# Designing a minibinder against a bacterial transcriptional regulator

The target is a transcriptional regulator from Pasteurellaceae, a family of bacteria; the sequence used may be only one domain of it. Regulators of this kind control which genes a cell switches on. The binder is a minibinder, a single small protein of 84 residues. Every structure, contact and ranking described here was computed, and none was measured in a laboratory.

Target sequence: MALNHAKGREEPPLPSNPKFRNLRFQTSPQELIAQVLKQEPSKWLSVKEITYQAMKLDGQEIEEVIPYKQSQTIACTLNYLKYKSLVEKCLIDNSQHWRLRTLEQG

Starting binder: MSEFSDYELRLLERAASMNKAQLKKYIRKNLSPEQAERFIRMLEKFEPDFSDPDTRTATLYLIFQEVFNPPFGFNFEEFLRRKQ

Co-folded model of the target and the binder:
């Protein structure tokens, strides 16, 4: 039965608006990362360290373990920033570390 | 940006459950040619980020922000420049 075809003209309900807003952060993840990395521009920081500091800046409570979803959002945002040549990545002690890739000075 | 239209939010939610091939076909059918090309170009650049479902969702959100809301509020380069 093709009920979907008969109803394809319906106004779509608001699907799951809040689910994808501010993916695990109230402030833009890019802004939080910029603040974290700008504090010590020459220092390489792990994803876990960046996530920890970003969550603190965002006003979130941090349990004993950094939540995977927040860490995932930070890691994805860092890869996006690397794609735009704004940050750089280095492997240190088998862990990805990140810092600003300033074209002039830090 | 959290200010997606109803259709953009619907696209994002459906896209989060698709594989890459399904997503490309879906995007070509539902976005303007210009938006679809931009989306697919970014999708191919972020290919490694699609190996994990949770990473895929976060990556798709970023791509949709870039495609749907180019005048996104935060400018990373400008923010860094202010500290000069």
């Amino acid at each position: 039965m093709a009920l979907n075809h008969a109803k394809g003209r319906e106004e779509p309900p608001l699907p799951s608006n809040p689910k994808f807003r501010n993916l695990r952060f109230q402030t833009s993840p890019q802004e939080l990362i910029a603040q974290v990395l700008k504090q010590e521009p020459s220092k390489w920081l792990s994803v876990k360290e960046i996530t920890y500091q970003a969550m603190k800046l965002d006003g979130q409570e941090i349990e004993e373990v950094i939540p995977y979803k927040q860490s995932q959002t930070i890691a994805c945002t860092l890869n996006y920033l690397k794609y735009k040549s704004l940050v750089e990545k280095c492997l240190i002690d088998n862990s990805q570390h990140w810092r600003l890739r300033t074209l002039e000075q830090g | 940006m959290s200010e997606f239209s109803d259709y953009e939010l619907r696209l994002l939610e459906r896209a989060a459950s698709m594989n890459k091939a399904q997503l490309k076909k879906y995007i070509r059918k539902n976005l303007s040619p210009e938006q679809a090309e931009r989306f697919i170009r970014m999708l191919e650049k972020f290919e490694p980020d699609f190996s994990d479902p949770d990473t895929r969702t976060a990556t798709l959100y970023l791509i949709f922000q870039e495609v749907f809301n180019p005048p996104f509020g935060f400018n990373f380069e400008e923010f860094l420049r202010r500290k000069q």

The site on the target is mostly helical. One stretch runs from Lys19 to Leu23, a second from Gln30 to Lys38, and a third from Tyr68 to Lys84. Val87 and Leu100 add strand surface, and Leu86, Arg101 and Leu103 lie in loops. The surface is mixed: apolar and aromatic residues such as Phe20, Leu23, Ile33, Ala34 and Tyr80 sit among lysines at 19, 38, 69 and 84. The starting binder could not be placed on this site with any confidence, so its contacts cannot be read. Each variant below was compared with the reference, meaning the best design so far.

## 1. M1S + F79W

This variant replaced Met1, in a loop, and Phe79, in helix 5. It was a better predicted binder than the start, and both swaps were carried forward. The old contacts are unknown, because the start had no reliable placement. In the new model, Ser1 made only slight contact with the target's Gln26 and Thr27, while Trp79 lay against Ala34, Lys38 and Leu100. The broad aromatic ring of tryptophan probably suits this partly apolar patch, but the pair was not separated.

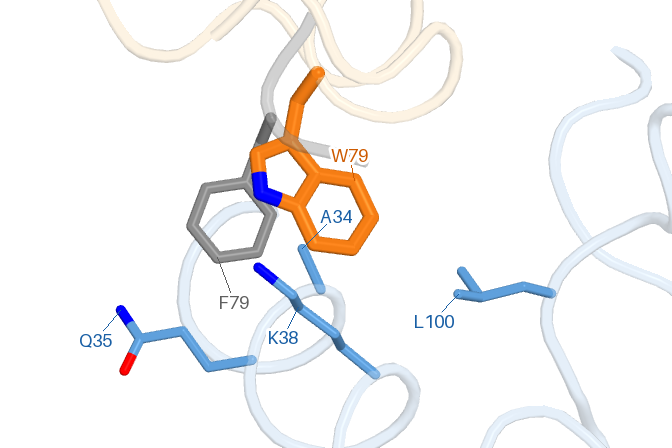
Close-up of F79W, with the old side chain in gray, the new one in orange and the target's Ala34, Gln35, Lys38 and Leu100 in blue. Throughout, dashed lines are the polar contacts of just the one model drawn; the description keeps to bonds found in a majority of the models.

## 2. W79Y

Here the new Trp79 in helix 5 became tyrosine. The variant ranked worse, so the reference kept tryptophan. Trp79 had rested on the target's Ala34, Lys38 and Leu100; with Tyr79 the model no longer gave a placement that could be trusted. A likely reason is that tyrosine has a smaller aromatic surface and a polar hydroxyl.

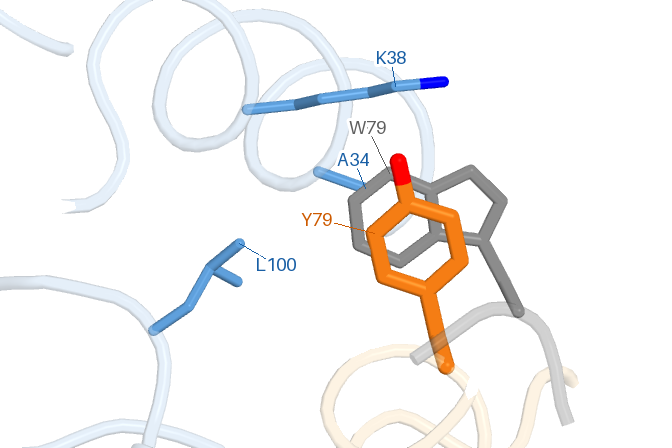
Close-up of W79Y, the variant laid onto the earlier design's pose, with the target's Ala34, Lys38 and Leu100.

## 3. A58V

This swap enlarged Ala58, in helix 4. The variant was more likely to bind, by the model, and Val58 joined the reference. Ala58 had touched the target's Cys76; Val58 reached both Thr73 and Cys76. Elsewhere, the binder's Glu66 came to rest against Tyr80. The larger apolar side chain probably covers more of the target's helix.

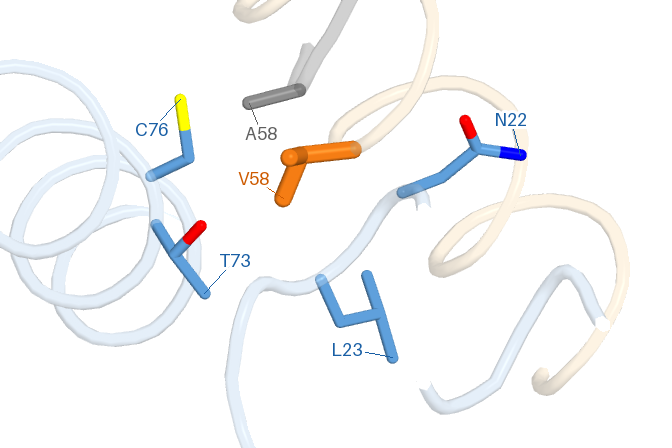
Close-up of A58V, with the target's Asn22, Leu23, Thr73 and Cys76.

## 4. Q65L + F74S

Gln65 lies in helix 4 and Phe74 in a loop. Changing both was predicted to be harmful, and neither swap was kept. In the reference, Gln65 hydrogen-bonded to the target's Gln30, and Phe74 sat against Gln30, Glu31 and Ala34. Leu65 kept only a slight contact with Gln30, and Ser74 had no lasting contact. Phe76 gained Ile33 and Trp79 gained Gln30 and Glu31, but Trp79 lost Ala34 and Lys38, and Glu66 lost its packing against Tyr80. Serine is probably too small and polar to replace the phenyl ring, though the share of each swap is unknown.

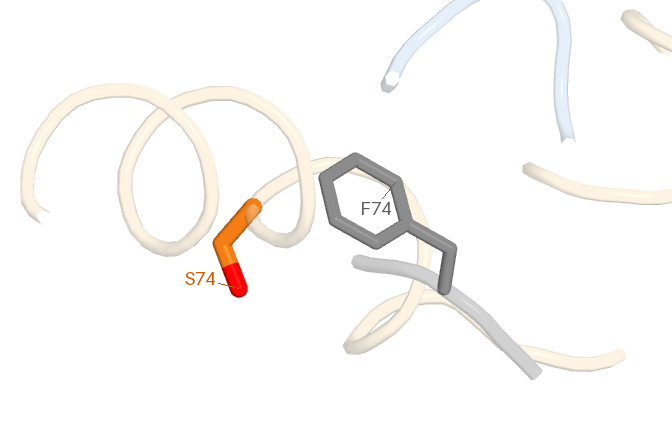
Close-up of F74S, the old binder laid onto the new pose, with no target residue close enough to be drawn.

## 5. F74Y

This variant changed Phe74 alone, adding a hydroxyl to its ring. It was predicted to bind worse, and phenylalanine stayed. Tyr74 lost the contacts with the target's Gln30, Glu31 and Ala34. Trp79 also gave up Ala34, Lys38 and Leu100 as side-chain partners, gaining Glu31 and a hydrogen bond from its backbone to Lys38, while Phe76 gained Ile33. The added polar group may be unwelcome here.

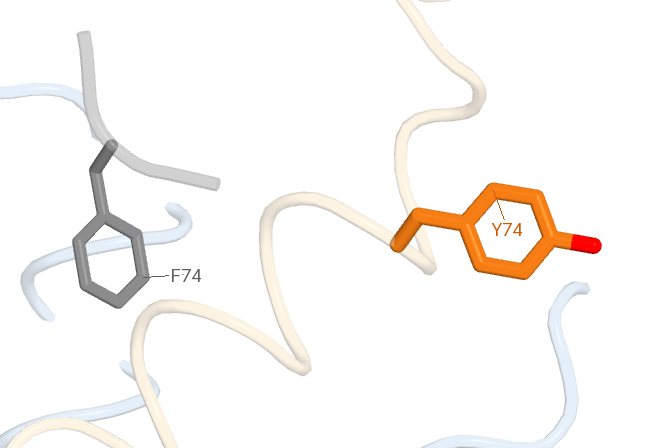
Close-up of F74Y, the old binder laid onto the new pose, with no target residue close enough to be drawn.

## 6. V58S + R81W

Val58 is in helix 4 and Arg81 in helix 5. With both replaced, the variant ranked far worse and was set aside. Val58 had covered the target's Thr73 and Cys76, and Arg81 had made slight contact with Leu103. Afterwards no reliable placement remained, so new contacts cannot be described. Losing an apolar side chain at 58 is a plausible cause, but Trp81 could also have contributed.

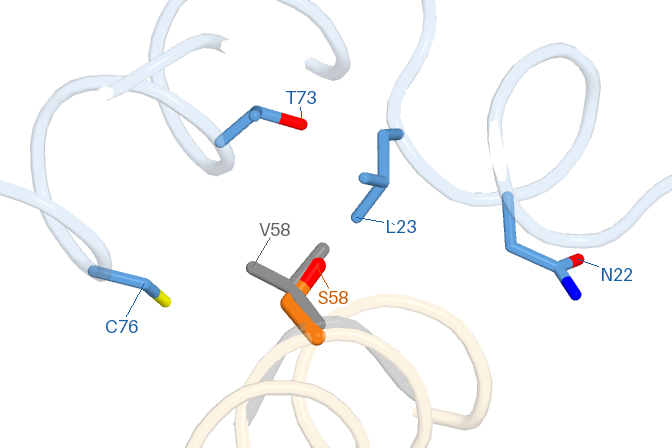
Close-up of V58S, the variant laid onto the earlier design's pose, with the target's Asn22, Leu23, Thr73 and Cys76.

## 7. T57S + Y61W

Both positions are in helix 4. The variant ranked level with the reference, which was left unchanged. Position 57 had no lasting target contact before or after. Tyr61 had rested on the target's Leu23; Trp61 kept that contact and added Lys19. Meanwhile the binder's Asp54 lost its salt bridge with Lys69. The gain and the loss may have offset each other.

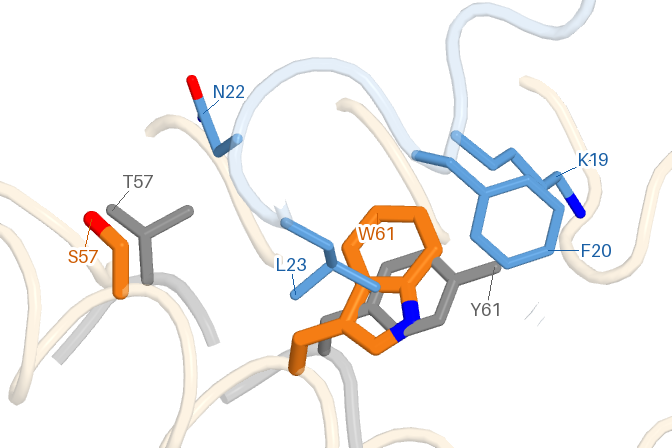
Close-up of Y61W and T57S, with the target's Lys19, Phe20, Asn22 and Leu23.

## 8. F46Y + Y61H

This variant altered Phe46, in helix 3, and Tyr61, in helix 4. The pair was predicted to be harmless but brought no gain, so neither was adopted. Tyr46 still lay against the target's Tyr80, and His61 still met Leu23. Arg81 gained Leu103, while Gln65 lost its hydrogen bond to Gln30. Both new side chains are aromatic, like the old ones, which may be why the main contacts survived.

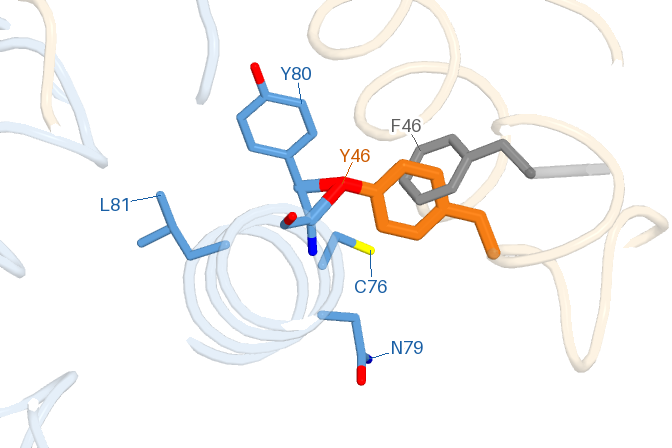
Close-up of F46Y, with the target's Cys76, Asn79, Tyr80 and Leu81.

## 9. E13L + F74L

Glu13 is in helix 1 and Phe74 in its loop. Putting leucine at both gave a much poorer predicted binder, and the reference stood. Glu13 had touched the target's Pro15, and Phe74 had covered Gln30, Glu31 and Ala34. The model offered no dependable placement for the variant. Leucine is apolar but lacks an aromatic ring, which may matter at 74; the pair leaves this unproven.

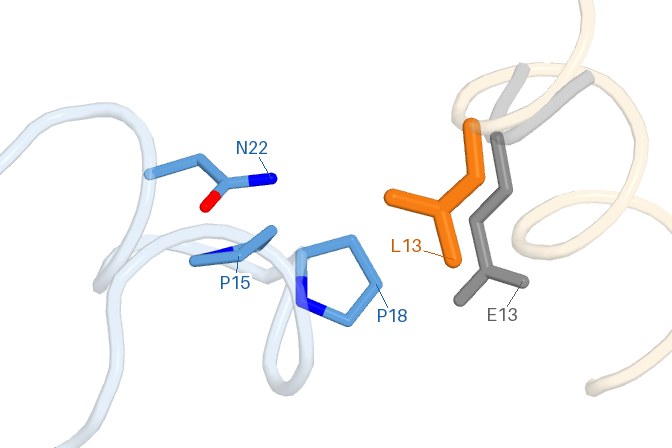
Close-up of E13L, with the target's Pro15, Pro18 and Asn22.

## 10. K45P + E66P

Two helical residues, Lys45 in helix 3 and Glu66 in helix 4, became proline. The variant was far less likely to bind, by the model, and was dropped. Lys45 had lain against the target's Tyr83. Glu66 had hydrogen-bonded to Tyr80, packed against it, and formed a salt bridge with Lys84. No trustworthy placement was left. Proline commonly disrupts helices, so the damage may have gone beyond the lost side chains.

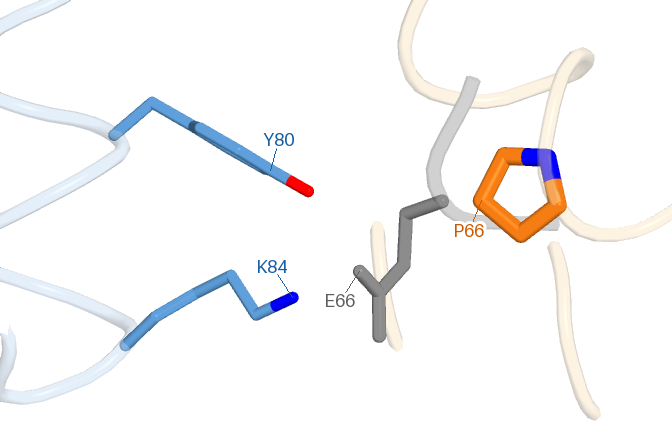
Close-up of E66P, the variant laid onto the earlier design's pose, with the target's Tyr80 and Lys84.

## 11. M42Y + F46R

Both swaps fell in helix 3. Together they were predicted to be very harmful, and neither was retained. Met42 had rested on the target's Tyr80 and Tyr83, and Phe46 on Tyr80. The variant could not be placed with confidence. A charged arginine is probably a poor stand-in for phenylalanine beside Tyr80, but Tyr42 may share the blame.

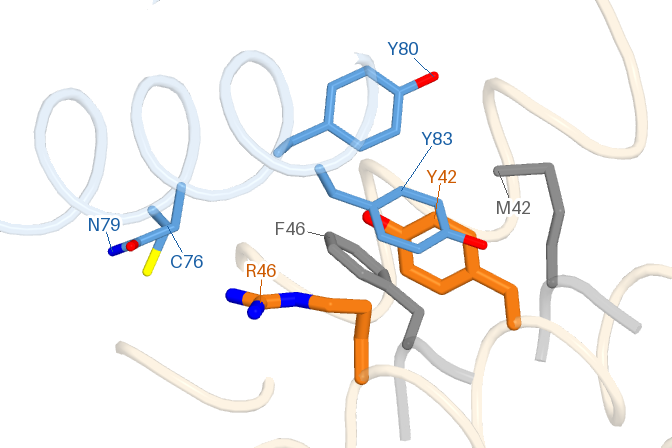
Close-up of F46R and M42Y, with the target's Cys76, Asn79, Tyr80 and Tyr83.

## 12. D52L

This single swap replaced Asp52, in a loop. The variant was a poorer predicted binder, and aspartate stayed. Asp52 had hydrogen-bonded to the target's Tyr68; Leu52 only grazed it. The whole binder also settled differently: Tyr61 gained Arg21 and Trp79 gained Gln35, but Asp54 lost its salt bridge with Lys69 and Trp79 lost Leu100. Leucine's side chain cannot form hydrogen bonds, which probably explains at least the local loss.

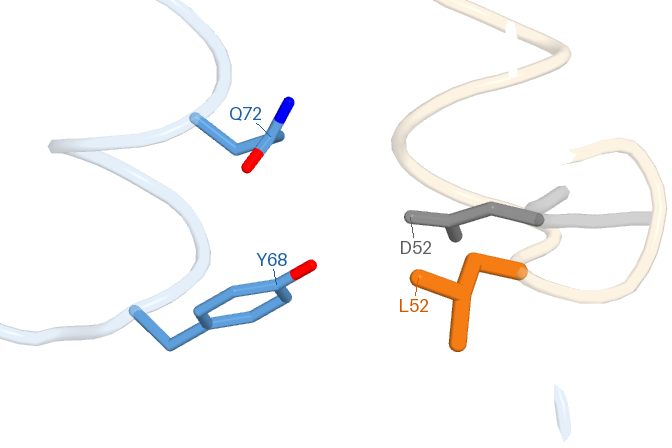
Close-up of D52L, with the target's Tyr68 and Gln72.

## 13. D54H

Asp54, in helix 4, became histidine. The variant was predicted to bind far better, and His54 entered the reference. Asp54 had packed against the target's Lys69 and formed a salt bridge with it. His54 gave up that salt bridge but lay against Leu23, Arg24 and Lys69, and its side chain hydrogen-bonded to the backbone of Lys69 and to Thr73. Histidine is both aromatic and polar, so it can probably serve this mixed patch better than a small acid.

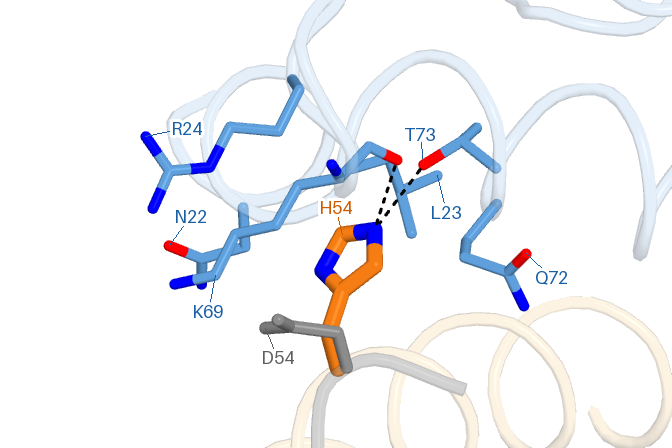
Close-up of D54H, with the target's Asn22, Leu23, Arg24, Lys69, Gln72 and Thr73.

## 14. L12A + R81E

Leu12 is in helix 1 and Arg81 in helix 5. The double variant ranked far worse, and the reference did not change. Leu12 had no lasting target contact, and neither did Ala12. Arg81's slight contact with the target's Leu103 vanished with glutamate. Further away, Tyr61 lost Phe20, Leu62 lost Thr77, and Gln65 lost its hydrogen bond to Gln30. The contacts at the two changed positions do not explain so large a drop.

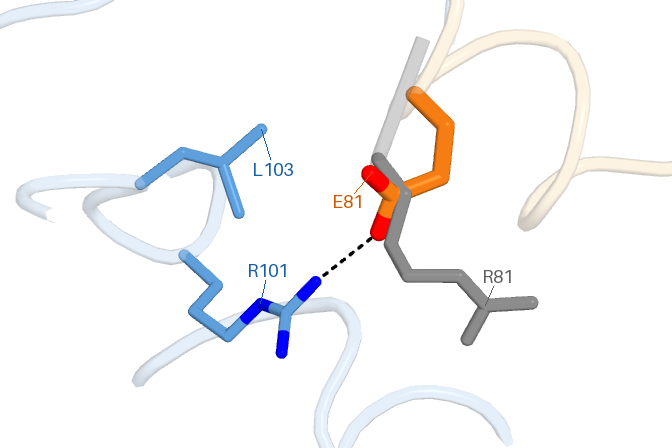
Close-up of R81E, with the target's Arg101 and Leu103.

## 15. M42I + T59A

This variant changed Met42, in helix 3, and Thr59, in helix 4. It was predicted to bind better, and both swaps were carried forward. Met42 had rested on the target's Tyr80; Ile42 rested on Tyr83 instead. Position 59 made the same slight contact with Cys76 before and after. Phe46 gained Asn79, while Gln65 lost its hydrogen bond to Gln30 and Glu66 its packing against Tyr80. Isoleucine keeps an apolar surface beside the tyrosines, but the contacts do not show which swap helped.

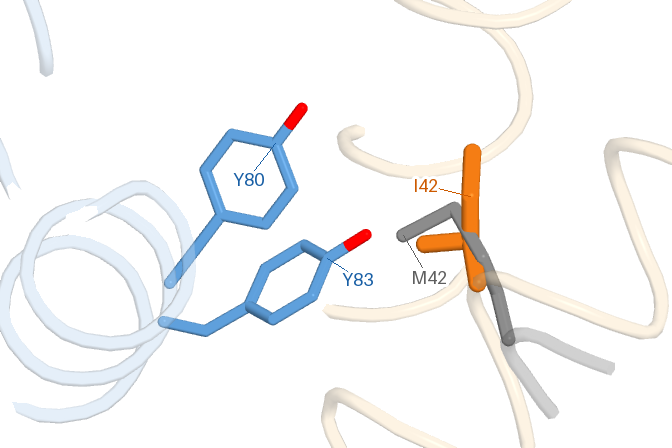
Close-up of M42I, with the target's Tyr80 and Tyr83.

## 16. E66W

Glu66, in helix 4, was exchanged for tryptophan. By the model, the variant was far less likely to bind, and glutamate remained. Glu66 had hydrogen-bonded to the target's Tyr80, packed against Lys84 and formed a salt bridge with it. Trp66 held no lasting contact, the binder moved on the target, and Asp52 lost its hydrogen bond to Tyr68. Tryptophan carries no negative charge to pair with Lys84, a likely part of the failure.

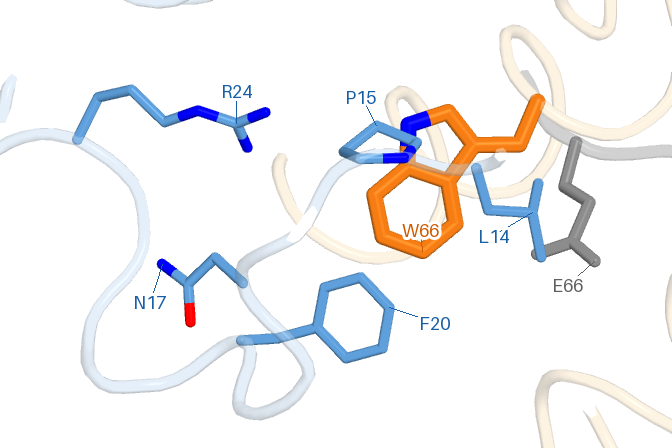
Close-up of E66W, the old binder laid onto the new pose, with the target's Leu14, Pro15, Asn17, Phe20 and Arg24.

## 17. E3N

This swap removed the charge of Glu3, in a loop. The variant ranked about the same, and the reference kept glutamate. Glu3 had formed a salt bridge with the target's Lys19, whereas Asn3 made no lasting contact. That salt bridge therefore probably adds little to predicted binding.

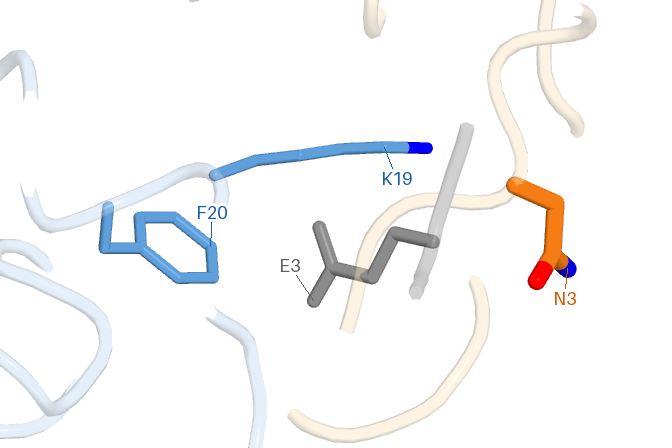
Close-up of E3N, with the target's Lys19 and Phe20.

## 18. Q65D + E66D

Two neighbors in helix 4 both became aspartate. The variant was predicted to bind worse, and neither swap was taken up. Gln65 had only a slight contact with the target's Gln30, while Asp65 formed a salt bridge with Lys19. Asp66 kept the hydrogen bond to Tyr80 and the salt bridge with Lys84, but packed against Tyr80 rather than Lys84. Phe4 gained Lys19, Trp79 gained Gln35, and the backbone of Leu80 hydrogen-bonded to Lys38. Against this, Phe74 lost Ala34, and Phe76 lost Gln30 and Val87. Those apolar losses may have outweighed the new charge pair.

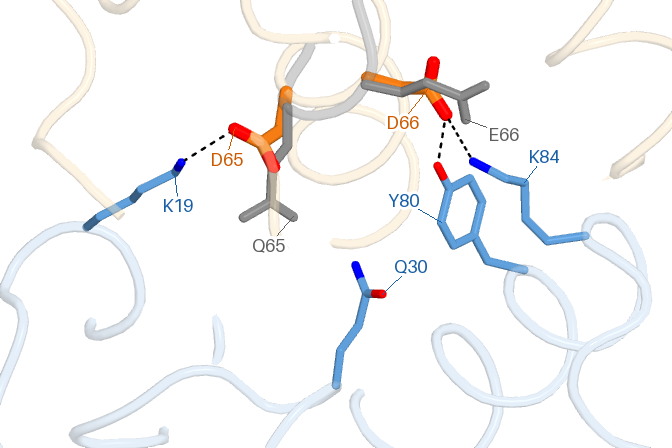
Close-up of E66D and Q65D, with the target's Lys19, Gln30, Tyr80 and Lys84.

## 19. E3N + Y61F

Asparagine at loop position 3 was combined with phenylalanine at 61, in helix 4. The variant was predicted to do neither better nor worse, and the reference stood. Glu3's salt bridge with the target's Lys19 gave way to a contact between Asn3 and Pro18. Phe61 kept Tyr61's contacts with Phe20 and Leu23, so the tyrosine's hydroxyl is probably dispensable.

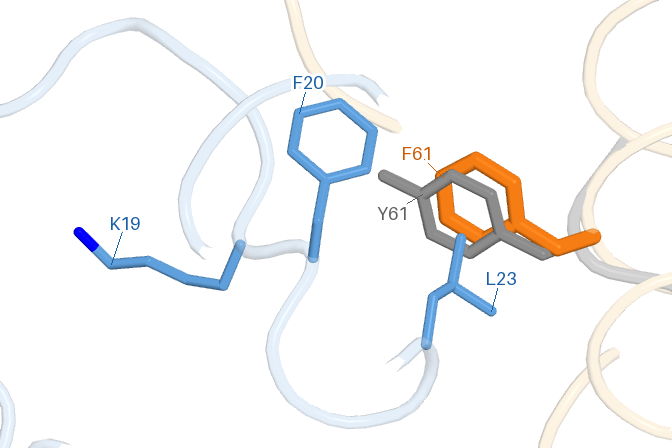
Close-up of Y61F, with the target's Lys19, Phe20 and Leu23.

## The final design

The best design was the reference set by M42I + T59A. It differs from the start by M1S, M42I, D54H, A58V, T59A and F79W. It ranked far better than the start, and its placement on the target is predicted with confidence.

Final binder: SSEFSDYELRLLERAASMNKAQLKKYIRKNLSPEQAERFIRILEKFEPDFSDPHTRTVALYLIFQEVFNPPFGFNFEEWLRRKQ

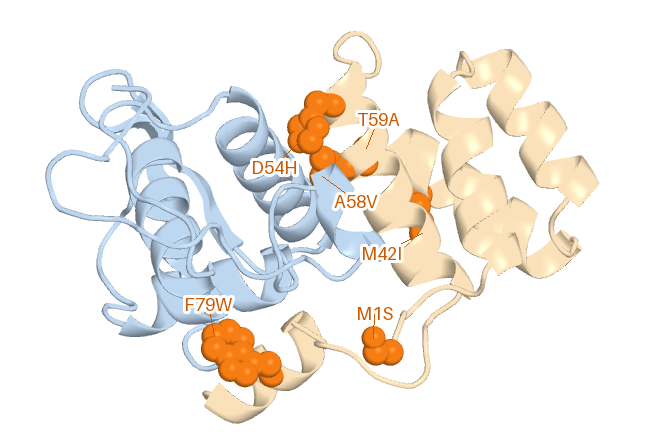
The whole final complex, with the target in pale blue, the binder in pale orange and the side chains that differ from the start as orange spheres.

## What this target wants from a binder

The predictions favor a largely apolar and aromatic interface with a few well-placed polar groups. In helix 5, position 79 favors tryptophan, which lies against the target's Ala34, Lys38 and Leu100; tyrosine did worse there. Nearby, Phe76 and Leu80 cover Leu86 and Leu100 but were never varied. In the loop, position 74 favors phenylalanine over tyrosine. Serine and leucine also fared badly there, though only in paired variants.

In helix 4, position 58 favors valine over alanine against Thr73 and Cys76, and serine appeared in a variant that failed badly. Position 54 favors histidine, which combines packing with hydrogen bonds to Thr73 and the backbone of Lys69. Position 61 seems to need only an aromatic side chain near Leu23, since tryptophan, histidine and phenylalanine were all tolerated, each alongside another swap.

Two acids deserve keeping: Asp52, for its hydrogen bond to Tyr68, and Glu66, for its hydrogen bond to Tyr80 and salt bridge with Lys84. Not every charge pair matters equally, because losing Glu3's link to Lys19 cost nothing in the predictions.

In helix 3, positions 42 and 46 face Tyr80 and Tyr83. Isoleucine at 42 and phenylalanine at 46 fit the best design, and tyrosine at 46 was tolerated, but the evidence comes only from pairs. The predictions advise against arginine at 46, proline within helices 3 and 4, and the loss of Glu66's charge, with the first two warnings less certain because those swaps were never tested alone.